Side-chain recognition of SdhE by an antibody Fv

The target is the bacterial FAD assembly factor SdhE: MGEQMGKLRWRCRRGMKELDLLTLGYLERHYPTAPAEEQQAFADLLELQDPLLMSYMVGRETPADATTARVVGVMRTLLNEADGV

The starting antibody Fv is: VH: QVQLQQSGPRLVRPSQTLSLTCAISGDSVTSLGYAWNWIRQSPSRGLEWLGYTMYEFGWVNDYAVSVKSRITVNPDTSRNQFTLQLNSVTPEDTALYYCARLNNRIALDYWGQGTLVTVSS VL: QSALTQPASVSGSPGQSITISCTGTSSDIGGNNFVSWYQQHPDKAPKVLLYYVNKRSSGVSSRFSGSKSGNTASLTISGLQAEDQADYHCSSIDKNDHSVFGGGTKLTVL

Predicted structure:
């Protein structure tokens, strides 16, 4: 668990403030209690290139896979929270 | 002002273990967002990444495939340093060895002074 | 064999501009923006010049610039000076988060 999460946290460091906040936020707040399929979907999202990942985050595109789409949905809610407090 | 100071032997016999130390000042080996790397350089191979240790939800290590079976990189928090151990060396391991800090996957921003290690009988 | 391909040598005269290429694959140069460039003078450790494709490290002259297109990154040095004579290394991160380097380019200032 700790070594796997450490590698995931490292991969969340993408050099874009918006993506870093969303991926780190999900990893810290949702990933530990998420179902295994959603954990894998999140890990797979981190393998995407930044333009596609960003298009998912802002709603320009939606993943075809339903599990991945649910994870993206959770991350999109973090975007609204980052705009507030 | 971060500084990386290397130490270790310059001559190692074939089949022995190469051990090098990189002492850190101005930062901590446990600082989040930094990976602590070993890189070597030879005329025939250029710069070659060997592996790192980093503290992200605990200690994480990763190593180049070419040396993965023989390498260990260990942090030492009490001395604020990290070490390279490369087992079963051959003359092909002769190189100038560097330690370096990788900043948030972006850049190797601080390097040690280099240690030229010769593997010869 | 280096993971990234650079020309072995490049030369130029003072005042000219030169460009050093660094070609990888979609798994490294083409897959992320973690491209960095290092200058290495004889008997010295490498020193970061550029990171994140085109951002200059502190104290680096604006004569140094970077770009990338597809799987190829480029370092351009304008207004070439004698002290620019050095080895230049490109670097990226592959899909396994391993650092990869080019073979290095020796720049000669004529």
């Amino acid at each position: 668990m700790g070594e796997q999460m450490g590698k995931l946290r490292w991969r969340c460091r993408r050099g874009m403030k918006e993506l870093d906040l969303l991926t780190l936020g999900y990893l810290e707040r949702h990933y530990p209690t998420a179902p295994a399929e959603e954990q894998q979907a999140f890990a797979d999202l981190l393998e995407l290139q930044d333009p596609l990942l960003m298009s998912y985050m802002v709603g320009r595109e939606t993943p075809a896979d339903a599990t991945t789409a649910r994870v993206v949905g959770v991350m999109r809610t973090l975007l609204n929270e980052a705009d507030g407090v | 002002q971060v500084q990386l100071q290397q130490s270790g032997p310059r001559l190692v016999r074939p089949s022995q273990t190469l051990s090098l130390t990189c002492a850190i000042s101005g930062d901590s080996v446990t600082s989040l967002g930094y990976a602590w790397n070993w890189i070597r350089q030879s005329p025939s191979r250029g710069l070659e990444w060997l592996g790192y240790t980093m503290y992200e939800f605990g200690w994480v290590n990763d190593y180049a495939v070419s040396v993965k079976s023989r390498i260990t990189v260990n942090p030492d928090t009490s001395r604020n340093q990290f070490t390279l151990q490369l087992n079963s060396v051959t003359p092909e391991d002769t190189a100038l060895y560097y330690c370096a800090r990788l900043n948030n996957r972006i850049a190797l921003d601080y390097w040690g002074q280099g240690t030229l290690v010769t593997v010869s009988s | 064999q280096s993971a990234l391909t650079q020309p072995a040598s490049v030369s130029g005269s003072p005042g000219q501009s030169i460009t050093i290429s660094c070609t990888g694959t979609s798994s490294d140069i083409g897959g992320n923006n973690f491209v960095s460039w290092y200058q290495q003078h004889p008997d010295k450790a490498p020193k970061v010049l550029l990171y994140y494709v085109n951002k200059r490290s502190s104290g680096v002259s604006s004569r140094f610039s970077g770009s990338k297109s597809g799987n190829t990154a480029s370092l351009t040095i304008s207004g070439l000076q004698a002290e620019d004579q050095a080895d230049y290394h490109c670097s990226s991160i592959d899909k396994n988060d391993h650092s990869v380097f080019g073979g290095g380019t020796k720049l000669t200032v004529l």

The site centres on a target helix bearing Gly6, Lys7, Arg9, Trp10 and Arg11, followed by Arg13 and Arg14 in a loop, with Glu47 and Gln49 to one side. It thus offers a large aromatic ring amid positive charges. Numbering is sequential along each chain and follows no antibody scheme. Every structure and binding outcome here comes from computation rather than experiment. Each step modifies the best design so far, called the template, and is compared with it.

1. With light-chain S26G, the binder is predicted to bind about as strongly as the template. Serine and glycine both only graze target Gln49, so the side chain appears to contribute little. Light-chain Asp97 loses its packing against target Arg11, and the replacement is not kept.

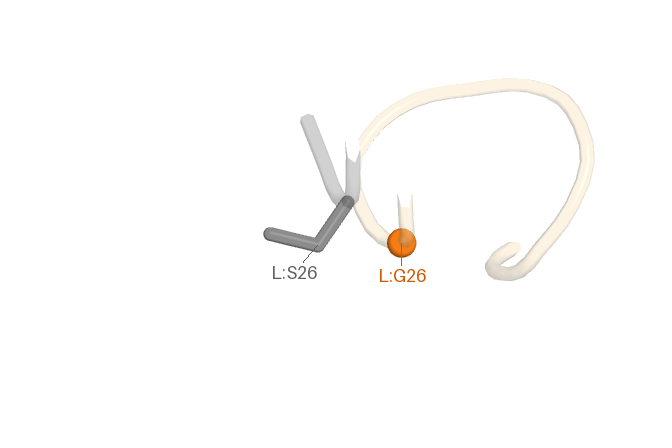
Light-chain S26G is shown with the old side chain gray and the new orange; target residues, blue in close-ups, are too distant to appear. Only one of the repeated predictions is pictured each time, with dashes for its possible hydrogen bonds; the text goes by what most predictions agree on, which may be fewer bonds.

2. If heavy-chain M54F + G58V is made, the template is expected to be outperformed. Phenylalanine keeps methionine's contact with target Trp10, and valine reaches target Gly2 where glycine had no steady partner. Heavy-chain Asp62 gains a salt bridge to target Lys7, while heavy-chain Glu56 trades its salt bridge with target Arg9 for a backbone hydrogen bond. Aromatic packing and added nonpolar surface may both help, but their shares cannot be separated. The pair enters the template.

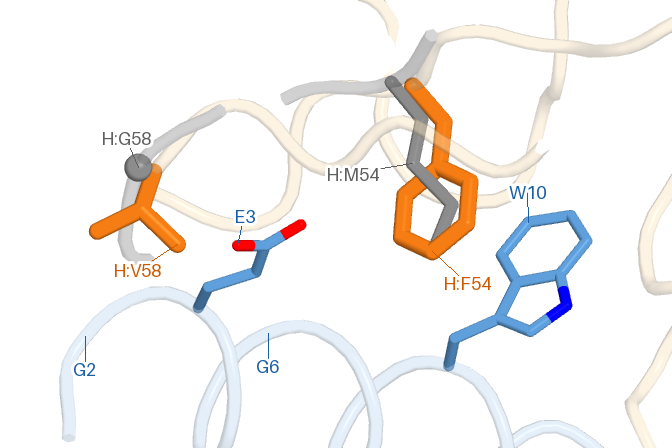
Heavy-chain M54F + G58V is shown with target Gly2, Glu3, Gly6 and Trp10.

3. Light-chain G30E against the template: about equivalent in predicted binding. Like glycine, glutamate merely brushes target Gln49, and its charge finds no partner. The salt bridge from heavy-chain Asp62 to target Lys7 lapses without evident cost. The template stands.

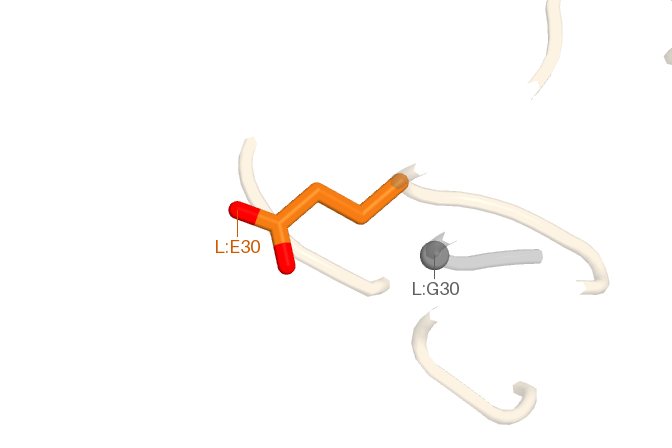
Light-chain G30E is shown with no target residue near enough to draw.

4. As for heavy-chain G33F + E56R, modelled binding is far looser. In the template, the glycine lies at the edge of target Trp10 and Arg13, while the glutamate rests against target Gly6, Arg9 and Arg13 and pairs with the last. The variant cannot be placed reliably. Charge repulsion and crowding by the new ring are both plausible causes, and the pair is dropped.

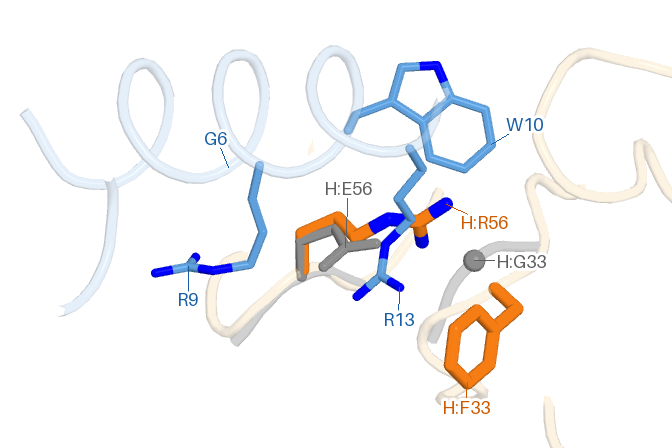
Heavy-chain G33F + E56R is laid onto the template's pose beside target Gly6, Arg9, Trp10 and Arg13.

5. The replacement is heavy-chain N61K, and the computed verdict is roughly neutral for binding. Lysine could in principle pair with target Glu3, but it stays as marginal a neighbour as asparagine. The bridge from heavy-chain Asp62 to target Lys7 again disappears, and the template is unchanged.

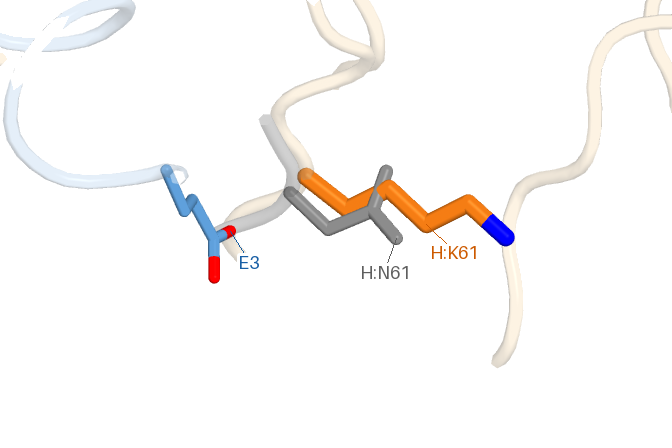
Heavy-chain N61K is shown with target Glu3.

6. With heavy-chain F57S + R105E, the binder is predicted to bind more weakly than the template. Serine gives up most of phenylalanine's contact with target Arg9. The arginine lies against target Trp10 and Arg11 and hydrogen-bonds to the target backbone at Arg11 and Arg13, whereas glutamate holds nothing steadily, and the pose shifts. Arginine's reach and hydrogen-bond donors may outweigh its nearness to like charges, although either replacement could cause the decline. Neither is kept.

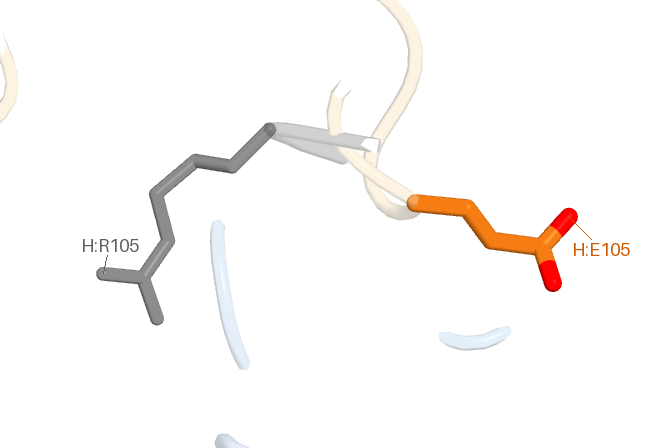
Heavy-chain R105E is shown with the template laid onto the new pose and no target residue in drawing range.

7. If heavy-chain E56D + N104S is made, the template is expected to remain much the better binder. No dependable pose emerges. Aspartate retains glutamate's charge but is one methylene shorter, perhaps too short to combine helix packing with the bridge to target Arg13. The replaced asparagine only skims target Trp10 and Arg13, yet serine may share the blame.

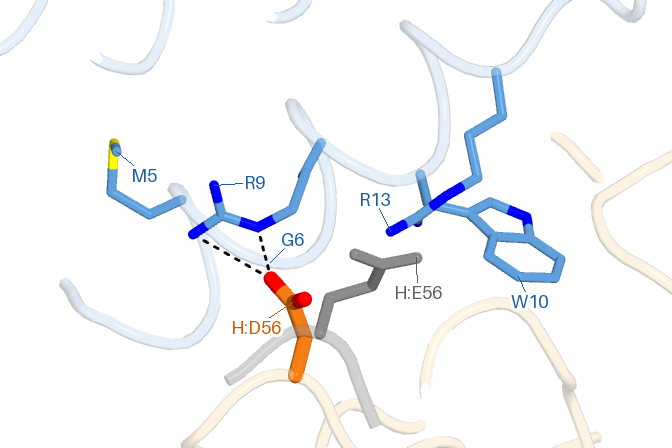
Heavy-chain E56D is shown with target Met5, Gly6, Arg9, Trp10 and Arg13.

8. Heavy-chain V60H + N104W against the template: far weaker in prediction. The valine fits against target Glu3, Gly6 and Lys7, and the asparagine borders target Trp10 and Arg13. Both replacements add bulky rings that may prevent close approach, but without a trustworthy pose the cause remains open. The template stays.

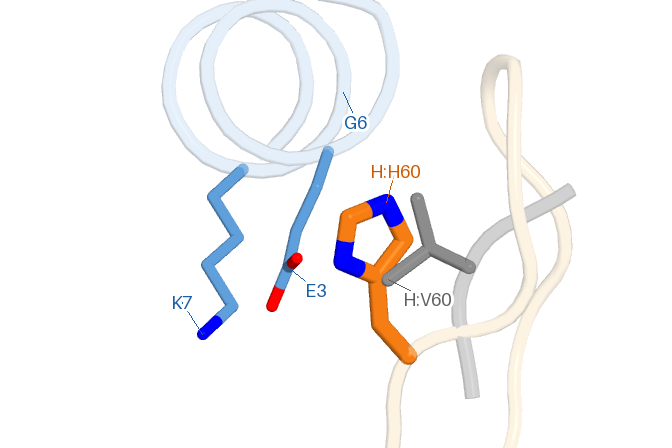
Heavy-chain V60H is shown with target Glu3, Gly6 and Lys7.

9. As for heavy-chain L32D, modelled binding is looser. Leucine hardly meets target Arg13, whereas aspartate forms salt bridges to both it and target Arg9. Heavy-chain Glu56 also gains a bridge to target Arg9, but loses its backbone hydrogen bond there and its packing against target Arg13. The new ion pairs may not repay those losses and the cost of stripping water from a carboxylate. Leucine is retained.

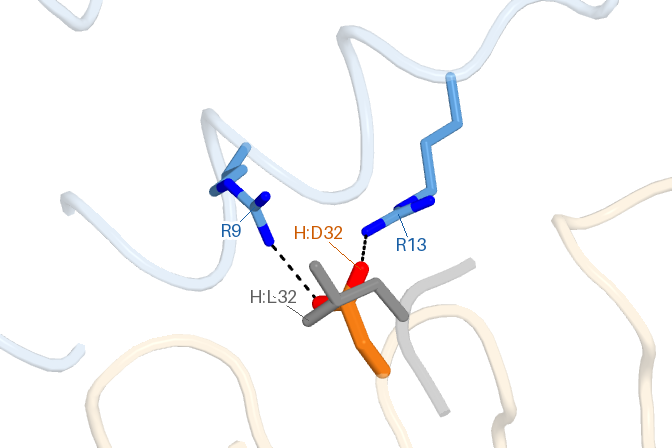
Heavy-chain L32D is shown with target Arg9 and Arg13.

10. The replacements are heavy-chain E56D + V58I, and the computed verdict is strongly destabilizing for binding. Isoleucine enlarges the valine that meets target Gly2, and aspartate shortens the side chain spanning target Gly6, Arg9 and Arg13. The new contacts cannot be assigned with confidence. A second severe decline with this aspartate suggests that reach matters, though it is never tested alone. The template stands.

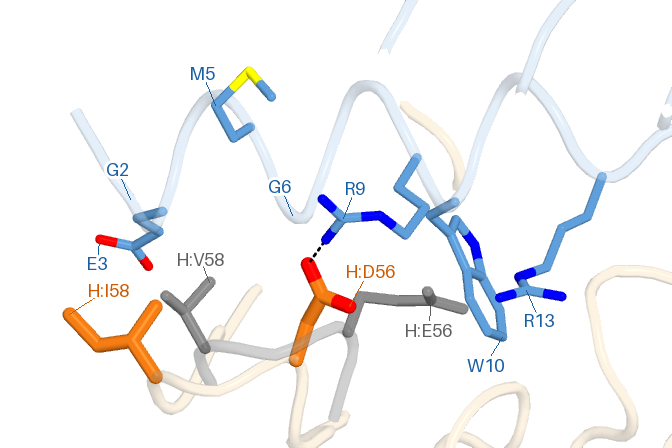
Heavy-chain E56D + V58I is shown with target residues including Gly2, Gly6, Arg9 and Arg13.

11. With heavy-chain F57Q + light-chain N33D, the binder is predicted to bind more strongly than the template. Glutamine preserves phenylalanine's packing against target Arg9 and adds a hydrogen bond, its amide being a natural acceptor for arginine. Aspartate touches and hydrogen-bonds to target Gln49, where asparagine had no lasting contact. Heavy-chain Asn104 also gains a hydrogen bond to the backbone of target Trp10. Either replacement may supply the benefit, and both are carried forward.

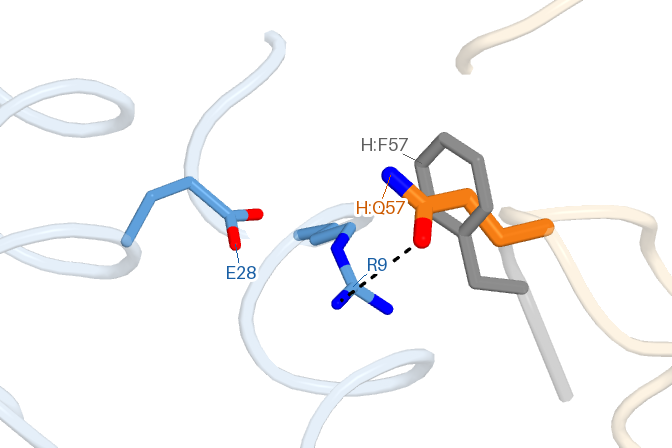
Heavy-chain F57Q is shown with target Arg9 and Glu28.

12. If heavy-chain Y34F + V58T is made, the template is expected to be roughly matched. The aromatic ring only grazes target Trp10, with or without its hydroxyl. Valine by now just skirts target Gly2 and Glu3, so threonine's lack of steady contact probably forfeits little. Neither is adopted.

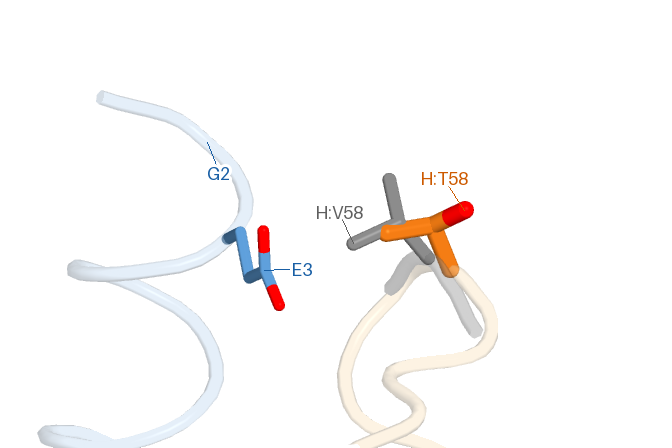
Heavy-chain V58T is shown with target Gly2 and Glu3.

13. Heavy-chain N104G against the template: about equivalent in predicted binding. Glycine gives up asparagine's hydrogen bonds to the backbone of target Trp10 and Arg13. The contacts do not explain why this costs so little. Asparagine remains.

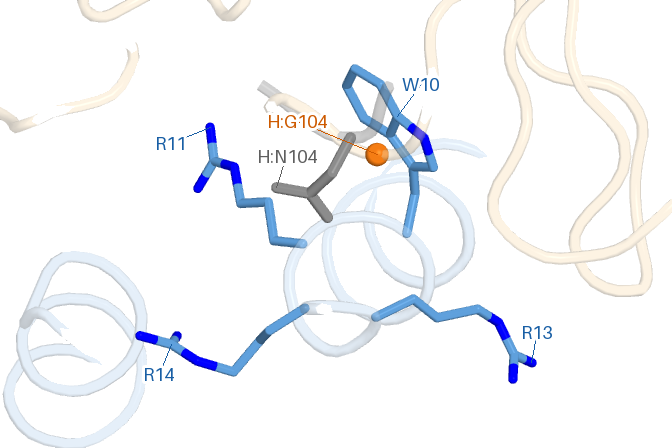
Heavy-chain N104G is shown with target Trp10, Arg11, Arg13 and Arg14.

14. As for heavy-chain N104D, modelled binding is far looser. Aspartate loses the same hydrogen bonds and only brushes target Trp10, Arg13, Arg14 and Gly15. Since glycine is tolerated, the penalty probably comes from the charge: a carboxylate cannot donate hydrogen bonds to backbone carbonyls, and it forms no compensating salt bridge here. The replacement is dropped.

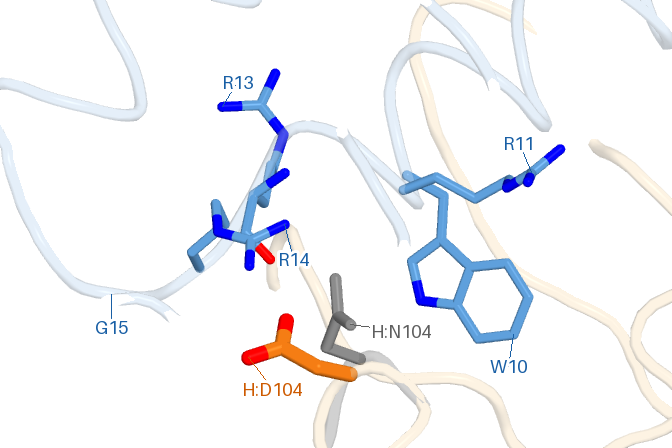
Heavy-chain N104D is shown with target Trp10, Arg11, Arg13, Arg14 and Gly15.

15. The replacements are heavy-chain N104E + light-chain K95W, and the computed verdict is destabilizing for binding. Glutamate exchanges asparagine's hydrogen bonds for packing against target Arg13 and approaches the like charge of target Asp20. Where lysine scarcely reached target Arg11, tryptophan makes a backbone hydrogen bond to it and rests on target Glu47. Heavy-chain Gly33 and Tyr52 lose contacts with target Trp10. An unfavorable acid would again fit, though its effect is not isolated. The template stays.

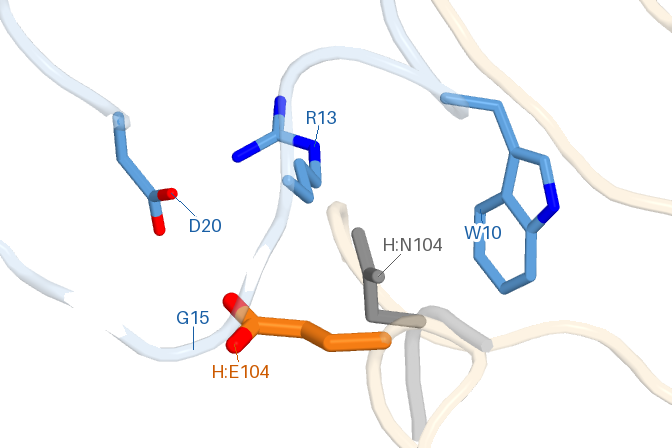
Heavy-chain N104E is shown with target Trp10, Arg13, Gly15 and Asp20, with the template laid onto the new pose.

16. With heavy-chain I106K, the binder is predicted to bind more strongly than the template. Isoleucine has no steady target partner, and lysine comes only fleetingly against target Arg14. Light-chain Phe34 gains packing against target Glu47, while heavy-chain Tyr52 loses its packing against target Trp10. These contacts offer no clear explanation, so the effect may be indirect. The replacement is kept.

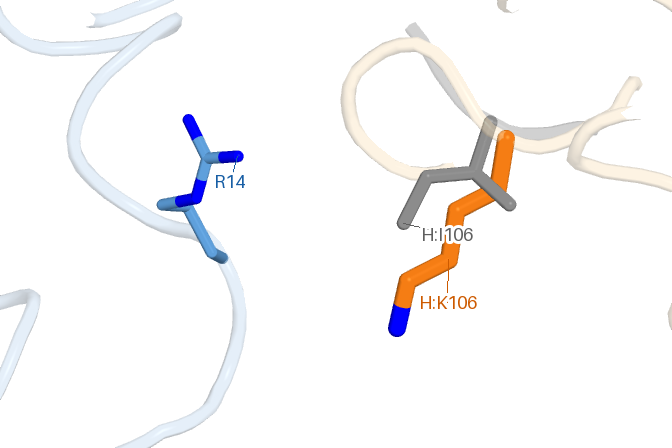
Heavy-chain I106K is shown with target Arg14.

The best design overall carries heavy-chain M54F + F57Q + G58V + I106K and light-chain N33D. It is predicted to bind far better than the starting Fv, with moderate confidence in the modelled interface.

Its sequence is: VH: QVQLQQSGPRLVRPSQTLSLTCAISGDSVTSLGYAWNWIRQSPSRGLEWLGYTFYEQVWVNDYAVSVKSRITVNPDTSRNQFTLQLNSVTPEDTALYYCARLNNRKALDYWGQGTLVTVSS VL: QSALTQPASVSGSPGQSITISCTGTSSDIGGNDFVSWYQQHPDKAPKVLLYYVNKRSSGVSSRFSGSKSGNTASLTISGLQAEDQADYHCSSIDKNDHSVFGGGTKLTVL

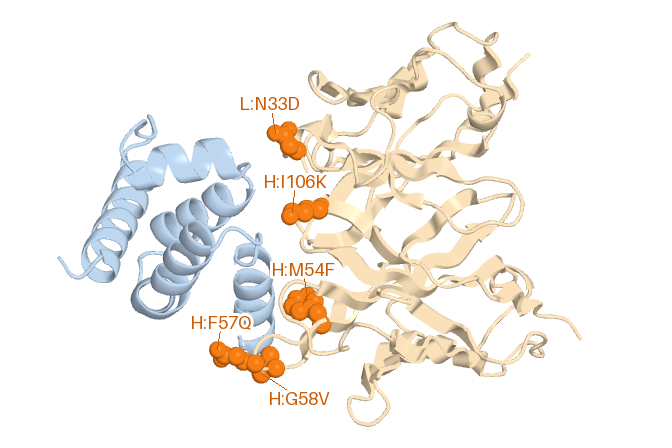
The whole final complex shows the target in pale blue, the binder in pale orange and the side chains that differ from the start as orange spheres.

The predictions favor enclosing target Trp10 with nonpolar surface from heavy-chain Ala35, Phe54 and Leu102, with compact heavy-chain Val60 against the helix. Heavy-chain Arg105 adds a long side chain that lies along the same tryptophan and finally pairs with target Glu47. Around this core they favor well-placed polar partners: heavy-chain Glu56 for target Arg13, heavy-chain Gln57 for target Arg9, light-chain Asp97 for target Arg11 and light-chain Asp33 for target Gln49. Lysine is preferred to isoleucine at heavy-chain position 106.

They disfavor adding acids simply because the site is basic, since aspartate at heavy-chain position 32 or 104 weakens predicted binding by itself. On the less certain evidence of paired replacements, they also disfavor shortening heavy-chain Glu56, reversing its charge or that of heavy-chain Arg105, and placing bulky rings at heavy-chain positions 33, 60 and 104.